Binder variants against an archaeal CDC48 N-terminal subdomain protein

The target is a CDC48 N-terminal subdomain domain-containing protein from Thermoprotei.

Target sequence: MSESSESEKREERKIDIKALVAVIPPASQVLGRHQKKTIPERRIRIRLSEDVERDKAKINPSLAKELGIKDKLVIVVAGRKRFVFNSVLDDSVKVNEAYVNAELMRDNGIADNSIATIRRVGS

Starting binder sequence: HMTLMELENLMFDIYIEAYEELEAKAGGDDKKYMYMSYLASQVWNVLEKIQSQFKGQGASNAEVAKFLIENKDYIIELFKEKLN

Modelled complex:
Amino acid sequence: MSESSESEKREERKIDIKALVAVIPPASQVLGRHQKKTIPERRIRIRLSEDVERDKAKINPSLAKELGIKDKLVIVVAGRKRFVFNSVLDDSVKVNEAYVNAELMRDNGIADNSIATIRRVGS
Amino acid sequence: HMTLMELENLMFDIYIEAYEELEAKAGGDDKKYMYMSYLASQVWNVLEKIQSQFKGQGASNAEVAKFLIENKDYIIELFKEKLN
């Protein structure tokens, strides 16, 4: 049993949210004359399906349009593995989700509902 | 007693809400939409930085979640201001 006061500990945690956002470059820098070639990406939730083939990922057509995905897409699970899939467009898939083969994910230790990054295949 | 998965789910929900509000604010302007896409990717990075800084201070997942819930609207408004 600690004799320390609970009230003293609760006030030590502060984060300056405004500063974290302020360092984000403005539109003129990101879109300006520098012509940076960046591949748009988005965070999505991985959903596992027994019915999706191992080389395929099922995504919403709106997401594919947003990211410029035509034939192939890349899914990256943070700190673990990069996957290249053939895209399958399905209106029933939520925009923020991607359905992939359950056995493949299981083989790679990736759980249902894992958060990942999705983008198109570069150049 | 909040798990890391539960915290990440909350962060994802906030990210999605921010994305939707930024997309609505961008409207149909092509340049604004391109910047919106970049800015939306930064929402997740900011949420991760908040989590990382709190965890470095010894915070529990529940404490991070409470902070994020309390400041969600403020975070989203700051990003919407950047889109202007």
């Amino acid at each position: 049993m600690s004799e320390s006061s609970e009230s003293e500990k609760r006030e030590e945690r502060k984060i300056d949210i405004k500063a974290l956002v302020a360092v984000i470059p403005p539109a003129s820098q990101v879109l300006g004359r520098h012509q940076k070639k960046t591949i748009p990406e988005r965070r999505i939730r991985i959903r596992l399906s027994e019915d999706v083939e191992r080389d395929k990922a099922k995504i919403n057509p709106s997401l594919a349009k947003e990211l410029g995905i035509k034939d192939k897409l890349v899914i990256v699970v943070a700190g673990r593995k990069r996957f290249v899939f053939n895209s399958v467009l399905d209106d029933s898939v939520k925009v923020n989700e991607a359905y992939v083969n359950a056995e493949l994910m299981r083989d790679n230790g990736i759980a249902d509902n894992s958060i990942a990054t999705i983008r198109r295949v570069g150049s | 007693h909040m798990t890391l998965m539960e915290l990440e789910n909350l962060m994802f929900d906030i990210y999605i809400e921010a994305y939707e509000e930024l997309e609505a604010k961008a409207g149909g302007d092509d340049k604004k939409y391109m910047y919106m896409s970049y800015l939306a990717s930064q929402v997740w990075n900011v949420l991760e930085k908040i989590q990382s800084q709190f965890k470095g201070q010894g915070a529990s997942n529940a404490e991070v979640a409470k902070f994020l819930i309390e400041n969600k609207d403020y975070i989203i408004e700051l990003f919407k201001e950047k889109l202007n």

Every structure and binding outcome described here is a computational prediction, not a measurement.

The first candidate makes two edits in the binder's second helix, Tyr38 to Phe and Ser41 to Asn. Predicted affinity is essentially unchanged. Phe38 rests against target Pro25 and Val30 as the tyrosine does, so the hydroxyl looks dispensable. Asn41 hydrogen-bonds to target Glu41, which the serine only grazes, but no benefit shows. The starting design remains the current lead.

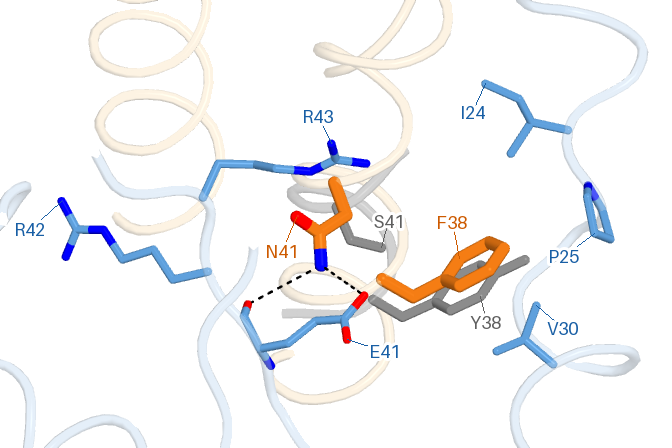
Tyr38 to Phe and Ser41 to Asn, with old side chains in gray, new ones in orange, and target residues including Pro25, Val30 and Glu41 in blue. Here and below, any dashes link polar atoms that lie close in one sampled model; the text goes by what most predictions agree on, which may be fewer bonds.

Editing Tyr19 to Phe in the first helix leaves computed binding about level. The ring stays against target Arg42 but loses its hydrogen bond to target Glu66, suggesting that this neutral bond contributes little. Tyr19 is retained.

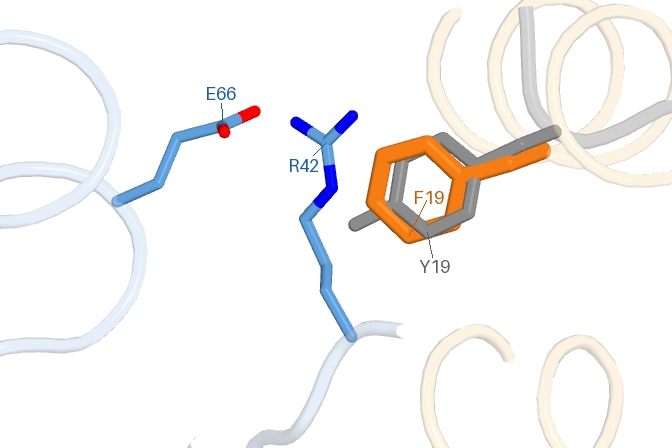
Tyr19 to Phe beside target Arg42 and Glu66.

Asn9 to Asp in the first helix, together with Ala59 to Gly in a loop, performs much like the current lead in silico. A salt bridge replaces the hydrogen bond from position 9 to target Arg45, while position 59 still only skims target Arg13. Contacts along the second helix are both gained and lost. Neither edit is kept.

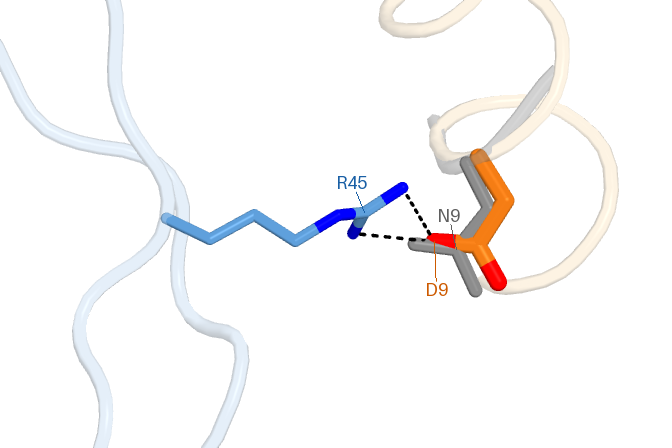
Asn9 to Asp beside target Arg45.

With Phe54 to Leu in the second helix, predicted affinity increases. Both side chains lie against target Arg13 and Ile15, so the local contacts do not explain the gain. Farther away, binder Asp13 gains a salt bridge to target Arg45, and binder Glu23 no longer sits near the like-charged target Glu66. The smaller side chain may let the binder settle differently. This candidate becomes the current lead.

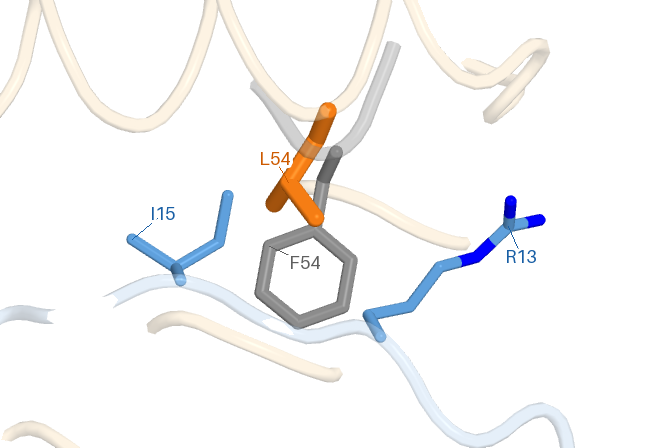
Phe54 to Leu with target Arg13 and Ile15.

Tyr38 to Leu, in the second helix, makes no clear difference to predicted affinity. The side chain leaves target Pro25 and Val30 for target Ile39, apparently trading one hydrophobic contact for a comparable one. The current lead keeps Tyr38.

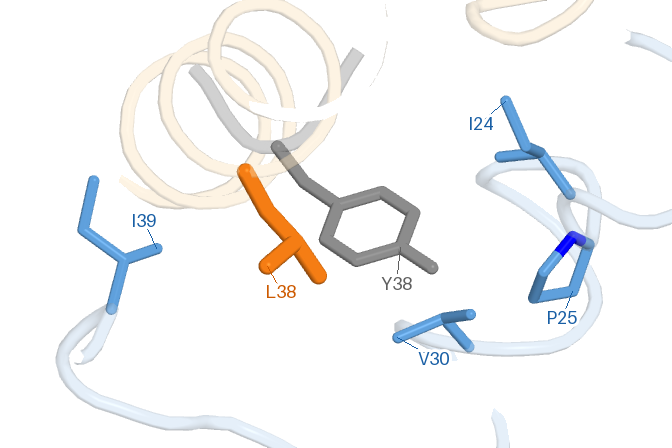
Tyr38 to Leu among target Ile24, Pro25, Val30 and Ile39.

The next candidate pairs Tyr19 to Arg in the first helix with Tyr33 to Lys in the second, and is predicted to bind far better. Beforehand, both tyrosines hydrogen-bond to target Glu66. Now Arg19 forms a salt bridge with that carboxylate, despite lying against the positive target Arg42, and Lys33 has no lasting contact. Binder Met5 and Met34 also meet target Ser114 and Leu31, respectively. The new charge pair is a plausible cause, but the effects of the two edits cannot be separated here. Both are carried forward.

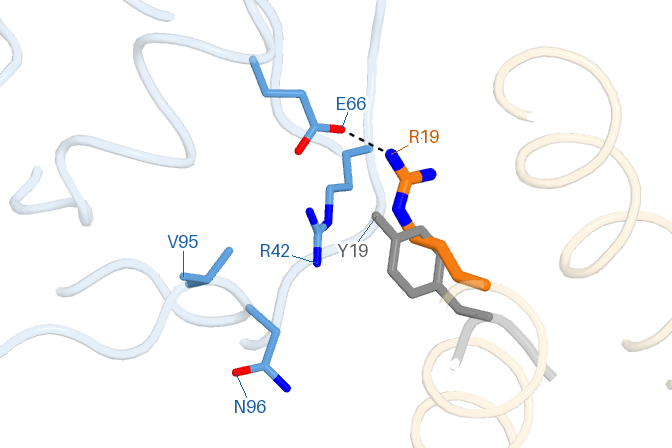
Tyr19 to Arg with target Arg42, Glu66, Val95 and Asn96.

Computed binding holds steady with Ile16 to Gln in the first helix. Glutamine preserves the contact with target Asn96 and adds a hydrogen bond to target Arg42, which may only repay the cost of taking an amide out of water. The edit is set aside.

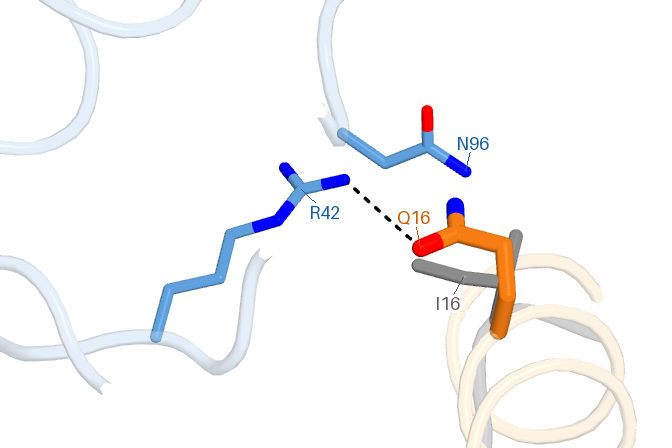
Ile16 to Gln near target Arg42 and Asn96.

A candidate combining Trp44 to Tyr in the second helix and Leu78 to Phe in the third underperforms by a wide margin in silico. In the current lead, Trp44 lies against target Arg43 and Ile115, and Leu78 fits against target Ile17, Lys18 and Val21. The candidate cannot be placed reliably on the target, so its contacts are unknown. Losing the broad indole, crowding the target helix with a rigid ring, or both could be responsible. Both edits are dropped.

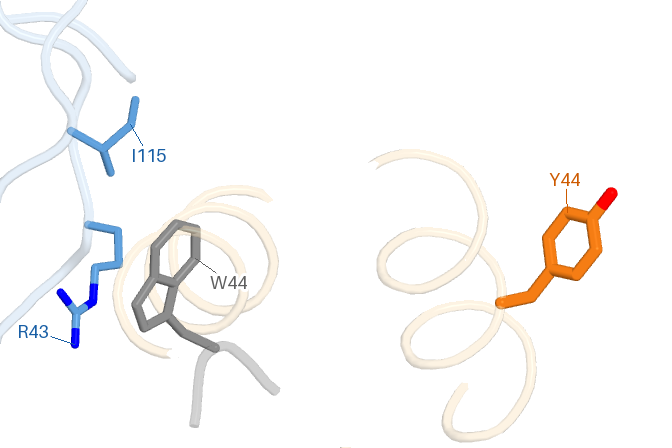
Trp44 to Tyr, overlaid on the current lead's pose, with target Arg43 and Ile115.

Ser41 to Glu, in the second helix, sends computed binding up. The serine has no consistent partner in the current lead, whereas glutamate lies along target Arg42, hydrogen-bonds to the backbone of target Arg43 and forms a salt bridge with its side chain. Length and negative charge probably suit this basic strand, which would fit the lack of gain in the earlier candidate carrying the shorter, neutral Asn41. Glu41 joins the current lead.

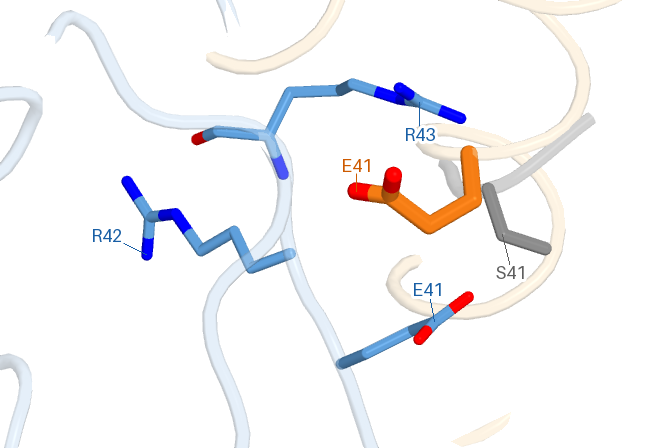
Binder Ser41 to Glu facing target Glu41, Arg42 and Arg43.

After Leu54 to Asp in the second helix, predicted affinity is about the same. Aspartate still touches target Arg13 and Ile15 and adds a salt bridge to the arginine. The charge pair may offset lost hydrophobic surface, or being smaller than phenylalanine may be what matters. Leu54 stays.

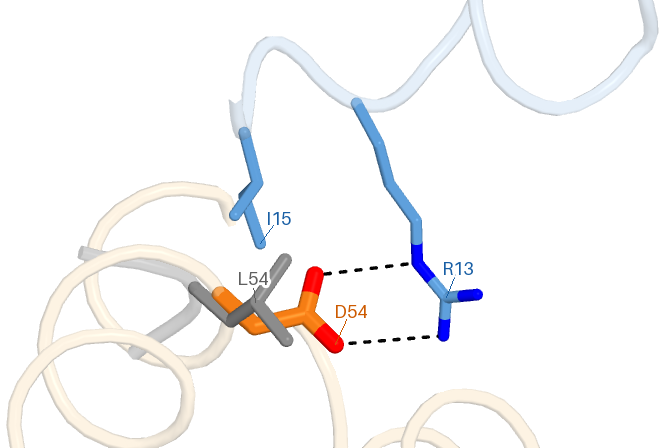
Leu54 to Asp with target Arg13 and Ile15.

In the third helix, Tyr74 to Gln gives a candidate predicted to bind about equally well. The ring's contact with target Ile17 fades to a light brush against Ile17 and Lys18, so it seems to bear little of the load. The current lead is unchanged.

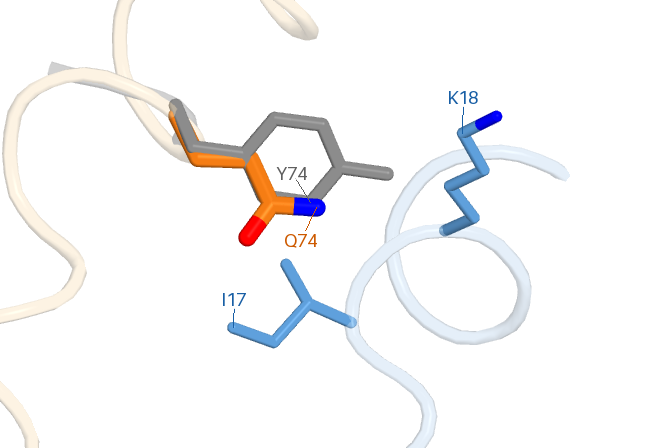
Tyr74 to Gln near target Ile17 and Lys18.

Ser37 to Leu in the second helix roughly ties the current lead in silico. Leucine reaches target Glu66, where serine makes no steady contact, but a hydrocarbon probably gains little beside a carboxylate. The edit is not kept.

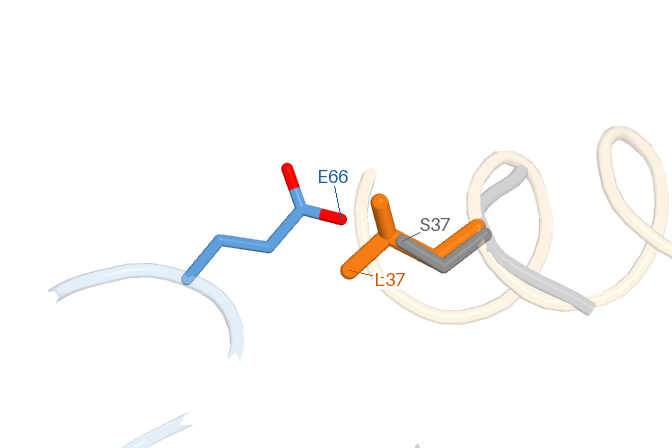
Ser37 to Leu beside target Glu66.

Predicted affinity is similar with Asp30 to Glu, early in the second helix. The charge is conserved and neither side chain engages the target consistently. Asp30 remains.

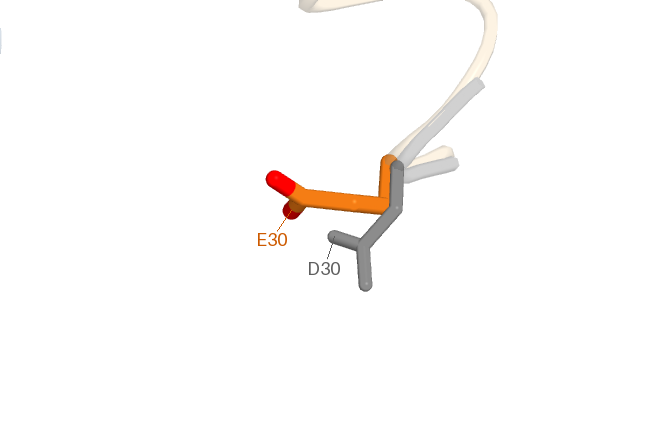
Asp30 to Glu, with no target residue near enough to draw.

With Arg19 to Glu in the first helix, predicted affinity decreases sharply. The salt bridge to target Glu66 gives way to one with target Arg42 and a hydrogen bond to target Asn96. Meanwhile, binder Glu41 loses its contact with target Arg42 and its hydrogen bond to the backbone of target Arg43. The two binder glutamates may compete for the same basic patch, so relieving an apparent repulsion seems to cost more useful interactions. Arg19 is retained.

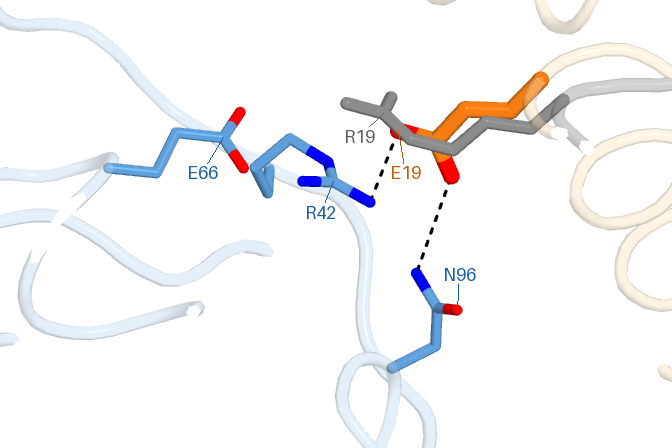
Arg19 to Glu among target Arg42, Glu66 and Asn96.

Binder Glu41 to Arg in the second helix comes with Phe79 to Ser in the third, and computed binding goes down. Arg41 gives up the interactions with target Arg42 and Arg43 and scarcely reaches target Glu41. Ser79 loses most of the ring's hydrophobic contact with target Val21 and Ile24. Either loss could account for the decline, and neither edit is carried forward.

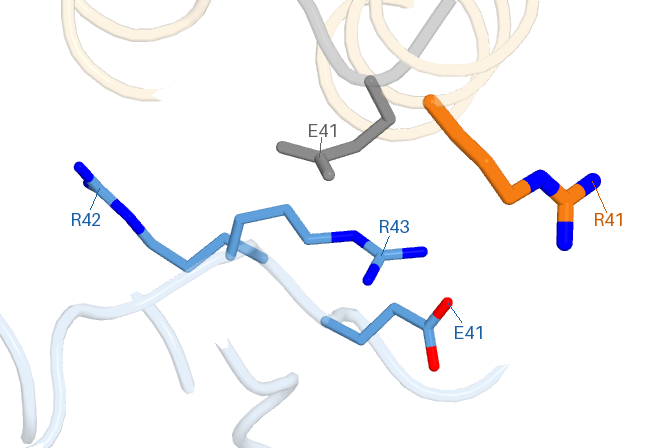
Binder Glu41 to Arg facing target Glu41, Arg42 and Arg43.

Ile50 to Ala in the second helix has little effect on predicted affinity. In the current lead, isoleucine only grazes target Ile15, Ile17 and Leu20, so shortening it presumably removes little. Ile50 stays.

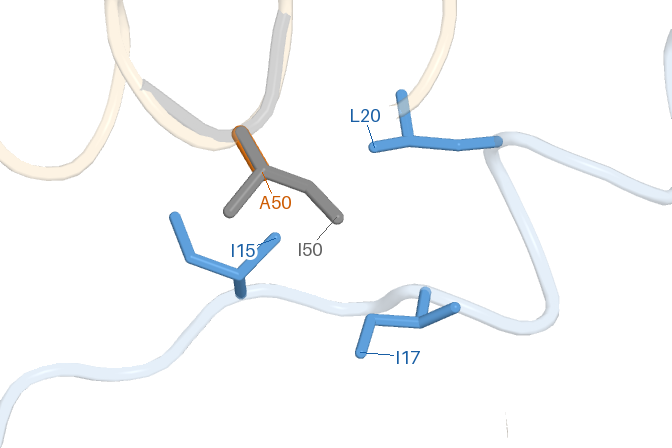
Ile50 to Ala near target Ile15, Ile17 and Leu20.

Tyr38 to Val in the second helix leaves computed binding about where it is. Contact shifts from target Pro25 and Val30 to target Ala27 and Leu31, again suggesting that several nonpolar surfaces can serve this position. The edit is not adopted.

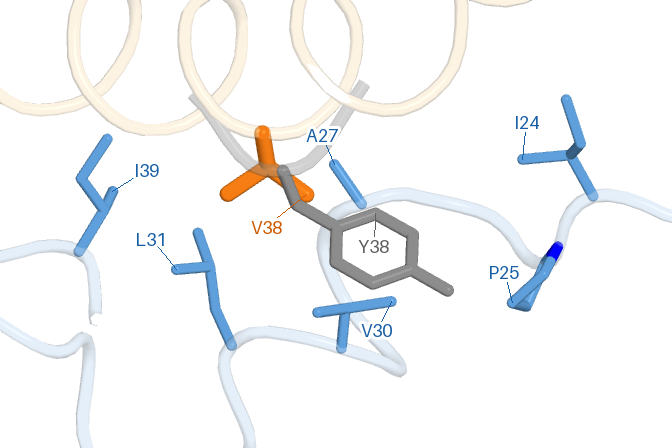
Tyr38 to Val with target residues including Pro25, Ala27, Val30 and Leu31.

The best design overall carries Tyr19 to Arg, Tyr33 to Lys, Ser41 to Glu and Phe54 to Leu. It is predicted to bind far better than the starting design, with a confidently modelled interface.

Final binder sequence: HMTLMELENLMFDIYIEAREELEAKAGGDDKKKMYMSYLAEQVWNVLEKIQSQLKGQGASNAEVAKFLIENKDYIIELFKEKLN

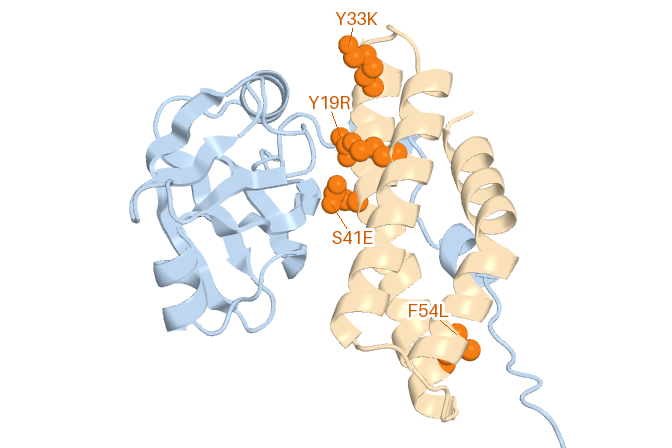
The final complex, with the target in pale blue, the binder in pale orange, and side chains that differ from the start as orange spheres.

The predictions favor long, charged side chains at two binder positions: arginine at 19 to pair with target Glu66, and glutamate at 41 to engage target Arg42 and Arg43. At binder position 54, beside target Arg13 and Ile15, they prefer leucine to phenylalanine, with aspartate about as good as leucine. Binder Lys33 is never tested alone.

They also favor keeping the binder's hydrophobic contacts: Trp44 against target Arg43 and Ile115, and Leu78 and Phe79 along the target stretch from Ile17 to Ile24, although this evidence comes from paired edits. Binder Phe12 and Tyr35 make broad modelled contacts but are untested. Binder positions 38, 50 and 74 tolerate smaller side chains, and extra polar bonds from 16 or 54 bring no predicted gain. The changes to avoid, on these predictions, are a negative charge at 19, Tyr44 together with Phe78, and Arg41 together with Ser79.